The starting design is a 69-residue minibinder that sits with its first helix against a helix and neighbouring loops of its target, a cupin domain protein from Planctomycetia.

Target sequence: MAEQGHRIETLTFKPNGRVPNSRFPVLIHRAGVTAPPGVEMADAIEETFRRHDWLNNWRELGVYDYYHFHSTTHEVLGMARGSITLQLGGEGGTVVTLAPGDVVVLPAGTSHTRLDNSPDSHMVGGYPEGRDWDLIRDEKVTEAESRAAIKLIGSLPIPARDPVTGLPMTLWRDAPRTYGIQF

Starting binder: MLTDDELLLMLIVASSPGASKIKNFDDFVAYVKKEKPYFFPNDDFTEEELREMYDYLKARGAFKPKPRH

Modelled complex:
Amino acid sequence: MAEQGHRIETLTFKPNGRVPNSRFPVLIHRAGVTAPPGVEMADAIEETFRRHDWLNNWRELGVYDYYHFHSTTHEVLGMARGSITLQLGGEGGTVVTLAPGDVVVLPAGTSHTRLDNSPDSHMVGGYPEGRDWDLIRDEKVTEAESRAAIKLIGSLPIPARDPVTGLPMTLWRDAPRTYGIQF
Amino acid sequence: MLTDDELLLMLIVASSPGASKIKNFDDFVAYVKKEKPYFFPNDDFTEEELREMYDYLKARGAFKPKPRH
């Protein structure tokens, strides 16, 4: 058993017009899940998420190929097979490519889109406490909807456990209040 | 007219997969009660406001299964 913390890449995105993003960093666990021998990676990822109360899971090729965000919940994405390339933070944001075992934790409000994928791309998703999700498209959101979404995002609880490690979300709890949108 | 919170609630219902399980007003009230403590902690919707929102959403097909794209 390793005593060292799991290495977690972080990305923080400021508000971009009507796109809120979040003061919480996006967390990327590179090779965060390892499937035991004889266990499919998708099953290992889903079990890991469920053990840590990230539920209402799905399995799909990937996320939608247009910029969108969720206001009702945070989200976790796990790469099970193939590869996928995402843009995070909206237009002008950061491009990341995921390989099997990689996990991305998306704070509510974080704009994301699929840019490309291998033919065998397969992802597992989840939400804290199995929260239902909404779908807000960057290009369609109005100013009024954006203001309300910002208020809603700011009221969401910080999940009790990281979907990969099961440990407290200290990188979110310690995030500076002055980053991005004031809640 | 519509408050920002009412606008967002309607956007949420229009896009959320779970909203397709709302079959009647009582289901809608239960849905809002489940989501309200997170989303609208400082706002109380009256039964009349909830009925108006429900009727508006039902007339627009918001409780039908959501398209994939």

Along binder helix 1, D4 and D5 form salt bridges with target R147 and K151, while L8, L11 and I12 cover a patch that includes target T72, I136, A148 and L152. Binder S15 to G18 follow the target loop from D132 to L135, and E35, Y38 and F39 of helix 3 gather around target R131. All structures here are computed, and every effect on binding is a judgement drawn from a structure prediction model's assessment of the interface, not a measurement. Each round makes one or more swaps in the template, the best design so far.

The first round tries Y31F in helix 3, and the ranking is essentially unchanged. The tyrosine only grazes target D132, and phenylalanine makes no lasting contact, so the hydroxyl appears to contribute little. The starting design remains the template.

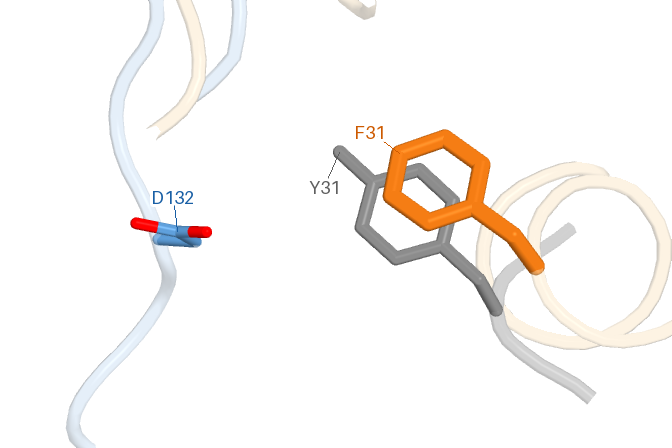
Y31F beside target D132, with the old side chain in gray, the new one in orange and the target's residues in blue. These views use one predicted model apiece and draw its polar contacts as dashes; some don't hold up in repeat predictions, and the text doesn't count them.

Y31K, at the same position, ranks worse. Although lysine could in principle pair with target D132, the model no longer places the binder with confidence. Since phenylalanine is tolerated, the ring may matter for supporting the binder's own fold.

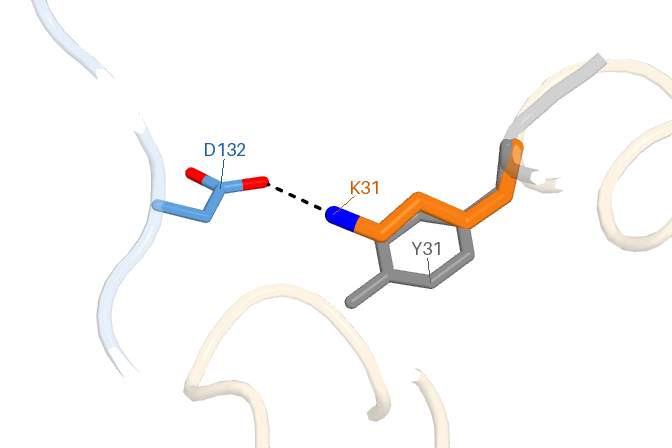
Y31K, shown with target D132.

With S15D in helix 1, predicted binding is weaker. Serine lies against target D134 and L135 and hydrogen bonds to the L135 backbone, whereas the variant has no reliable placement. A carboxylate so close to D134 is probably repelled.

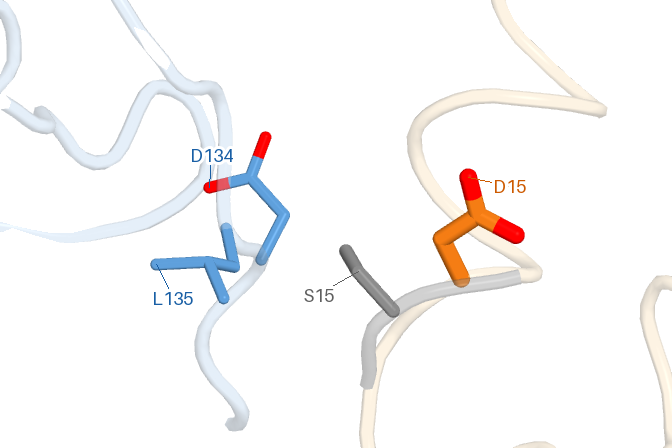
S15D beside target D134 and L135.

S16D, in the loop after helix 1, is disfavored by the calculation. The serine donates or accepts a hydrogen bond at the backbone of target W133, and with aspartate the docking becomes uncertain. The acids on either side, target D132 and D134, may make negative charge unwelcome.

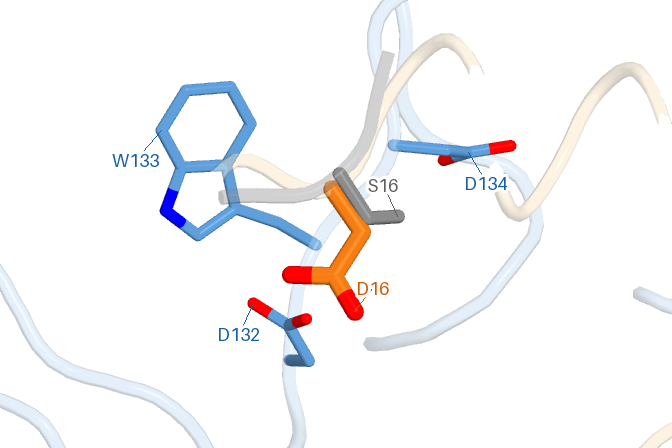
The S16D variant laid onto the earlier design's pose, with target D132, W133 and D134.

The opposite charge, S16K, also ranks worse. No dependable arrangement emerges to replace the serine's bond to target W133. Repulsion alone cannot explain both results, which suggests a need for a small side chain close to the target backbone.

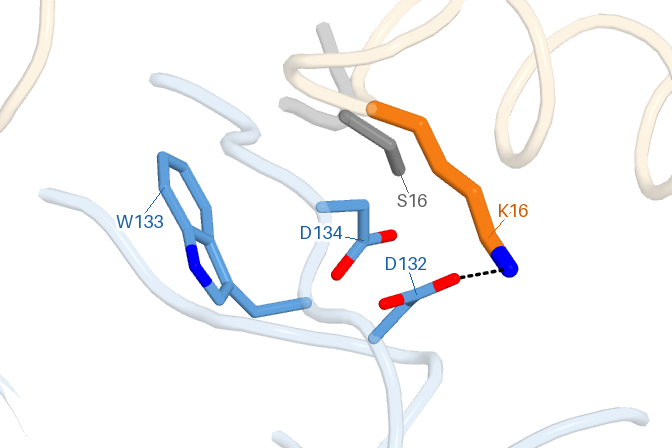
S16K against target D132, W133 and D134.

D5E lengthens an acidic side chain in helix 1 and ranks far better, becoming the template. Both aspartate and glutamate form a salt bridge with target K151. The extra methylene may allow a more relaxed pairing, but the unchanged partner does not explain so large a gain.

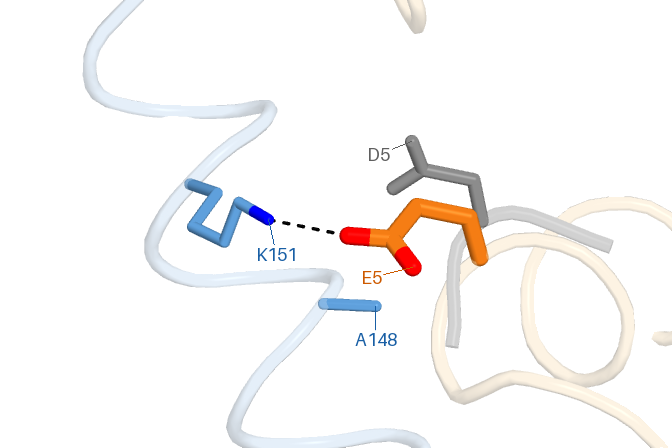
D5E, with target A148 and K151.

The next round combines P17L in helix 2 with Y38F in helix 3, and predicted binding is much weaker. In the template, P17 rests on target W133, while Y38 lies against target R131 and P157 and hydrogen bonds through its backbone to S155. The variant cannot be positioned confidently. Loss of the proline's rigidity or of the tyrosine's hydroxyl could be responsible, and the round does not separate them.

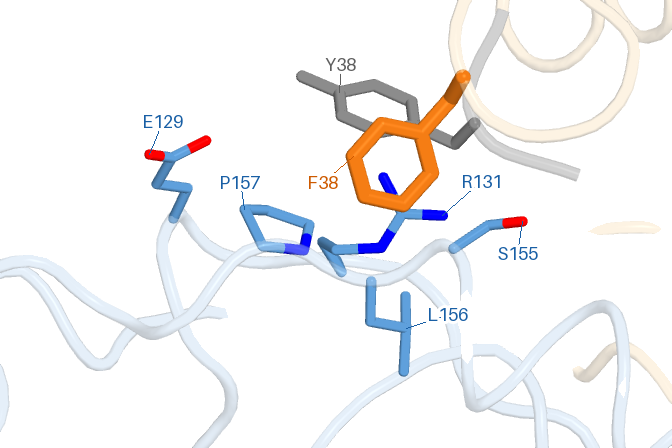
Y38F among target E129, R131, S155, L156 and P157.

P17K on its own is strongly disfavored. Lysine keeps the contact with target W133 and adds a hydrogen bond between the two backbones, but the binder shifts. Its I12 gains target L152, while D4 loses A144 and the R147 salt bridge, and L8 loses A149. Proline may hold the start of helix 2 in a shape that suits the wider interface.

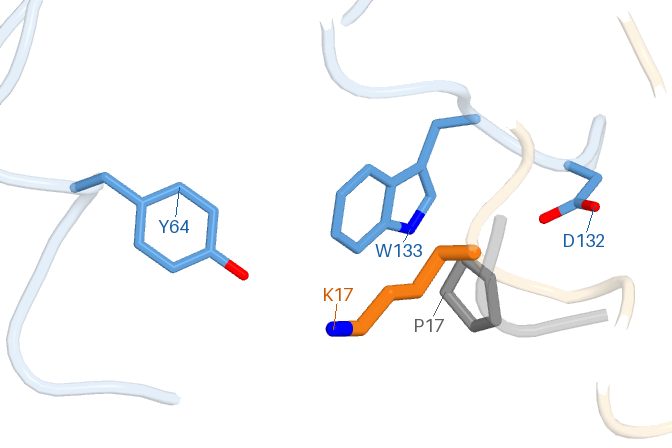
P17K, with target Y64, D132 and W133.

D4F makes the design far less likely to bind, by the model. Aspartate touches target A144 and pairs with R147, and the variant finds no convincing fit. Phenylalanine cannot form that salt bridge, and its bulk may be awkward against this part of the target helix.

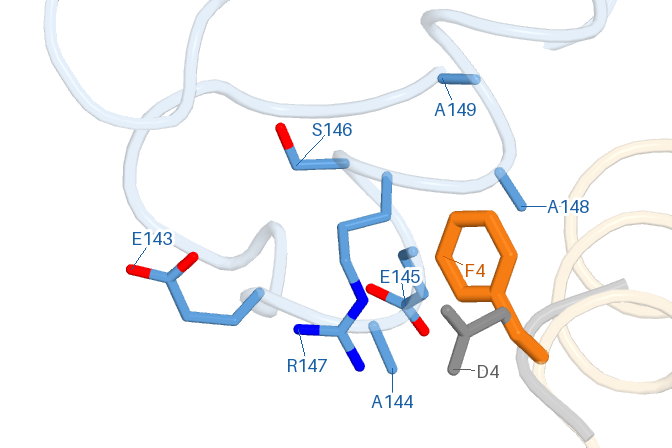
The D4F variant laid onto the earlier design's pose, with target E143 to A149.

Back in the binder loop, S16L ranks far worse. A leucine side chain cannot reproduce the serine's hydrogen bond to the backbone of target W133, and the binding mode is left unresolved. Acidic, basic and hydrophobic replacements have all lost ground, consistent with a preference for serine's small size and hydroxyl.

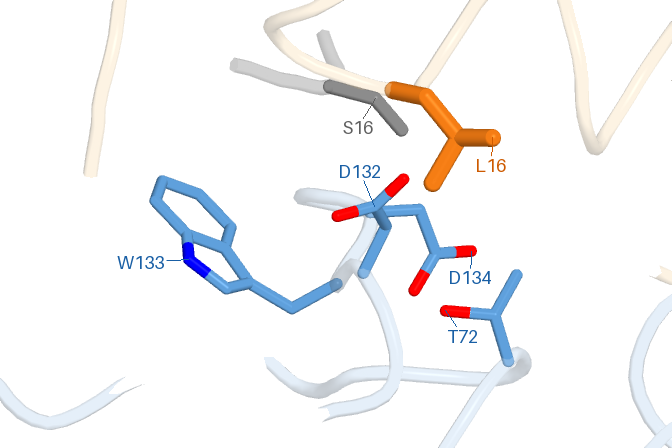
S16L near target T72, D132, W133 and D134.

L11F, in helix 1, gives stronger predicted binding and is carried forward with D5E. Leucine contacts target I136 and E145; the larger ring keeps both and also reaches A148, A149 and L152. The binder shifts, bringing L8 onto target K151 and I12 onto L152, and S15 forms a backbone-to-backbone hydrogen bond with L135. Meanwhile, binder D4 leaves target A144, and both D4 and E5 lose their salt bridges. Fuller coverage of the hydrophobic patch seems to outweigh those losses.

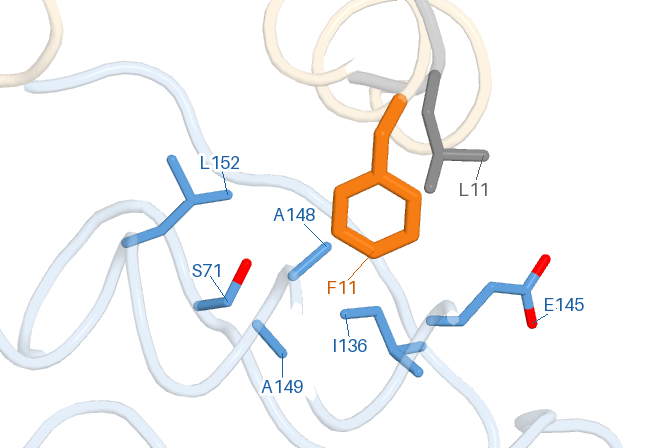
L11F, with the old binder laid onto the new pose, among target S71, I136, E145, A148, A149 and L152.

The calculation heavily disfavors F39L in helix 3. Phenylalanine spans target T72, R131, L152, S155 and L156, and with leucine the model is unsure where the binder sits. Leucine is still hydrophobic, so the site probably depends on the ring's breadth and flat shape.

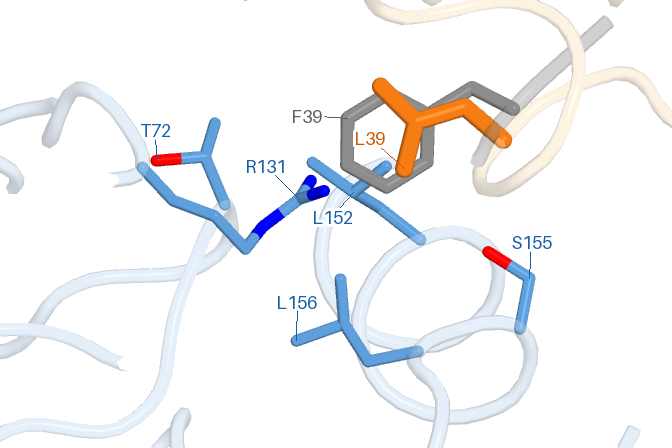
F39L among target T72, R131, L152, S155 and L156.

Made together, I12M and E35M rank far worse. In the template, I12 fits against target T72 and L152 and E35 pairs with R131, but the variant yields no trustworthy complex. One swap trades a branched side chain for a flexible one and the other removes a charge, so either or both could account for the drop.

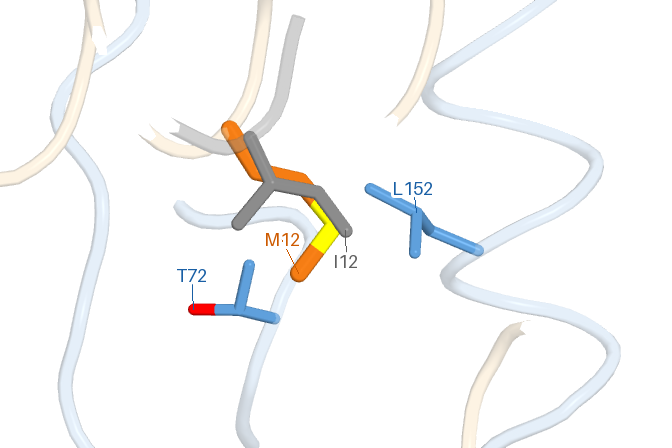
I12M beside target T72 and L152.

L2F near the N terminus, combined with S15N in helix 1, is favored by the calculation, and both swaps join the template. Position 2 has no persistent target contact before or after, and N15 keeps the backbone-to-backbone bond with target L135. Elsewhere, binder F11 loses target A149 and P17 loses D134. These contacts do not explain the gain, and neither swap can be credited alone.

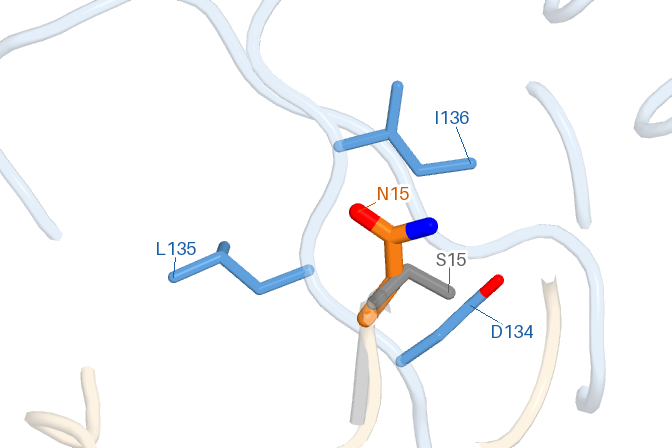
S15N alongside target D134, L135 and I136.

When L8F in helix 1 is paired with R68I near the C terminus, predicted binding is far weaker. L8 nestles against target A148, K151 and L152, whereas R68 only brushes Y64, and the variant has no well-defined placement. Crowding by a second ring next to binder F11 is plausible, though an effect of R68I cannot be excluded.

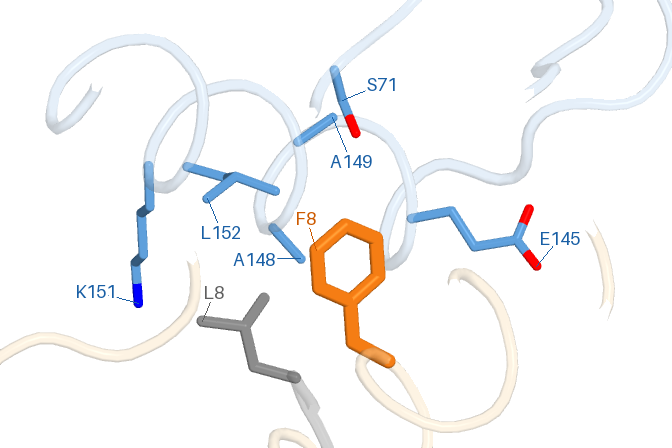
L8F, with target S71, E145, A148, A149, K151 and L152.

Y38I in helix 3 ranks about level with the template and is not retained. Isoleucine gives up the tyrosine's hydrogen bond to target E129, keeps R131 and P157, and adds contact with S155 and L156. The new packing may compensate for the lost bond, so an aromatic ring does not appear essential here.

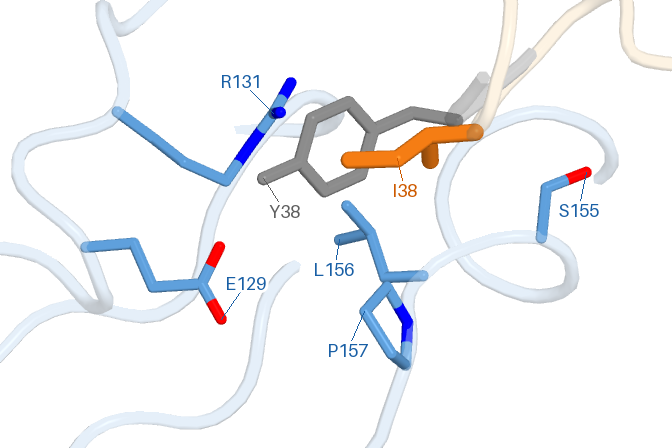
Y38I among target E129, R131, S155, L156 and P157.

The best design overall carries L2F, D5E, L11F and S15N. It ranks far better than the start, and its interface is predicted with confidence.

Final binder: MFTDEELLLMFIVANSPGASKIKNFDDFVAYVKKEKPYFFPNDDFTEEELREMYDYLKARGAFKPKPRH

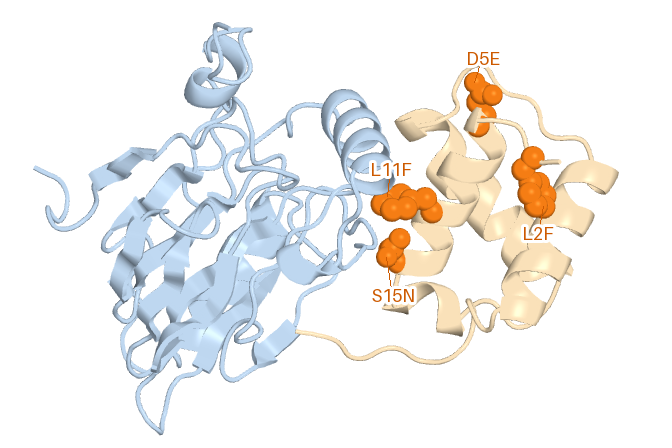
The whole final complex, with the target in pale blue, the binder in pale orange and the side chains that differ from the start as orange spheres.

For this target, the predictions favor a hydrophobic core around its L152, supplied by binder L8, F11, I12 and F39, with phenylalanine preferred to leucine at positions 11 and 39. Beside that core, binder E35 pairs with target R131, and position 38 accepts tyrosine or isoleucine against R131 and P157. Along the target's acidic loop, the favored arrangement is a neutral polar residue at 15 whose backbone bonds to L135, serine at 16 and proline at 17 against W133. Glutamate is preferred to aspartate at position 5, although its salt bridge is absent from the final complex.

The calculations argue against aspartate at 15, charged or bulky residues at 16, lysine at 17 or 31, and phenylalanine at 4, at least while D4 pairs with target R147. Swaps at 8, 12 and 35 are disfavored only as parts of pairs, so keeping leucine, isoleucine and glutamate there is a cautious choice rather than a demonstrated requirement.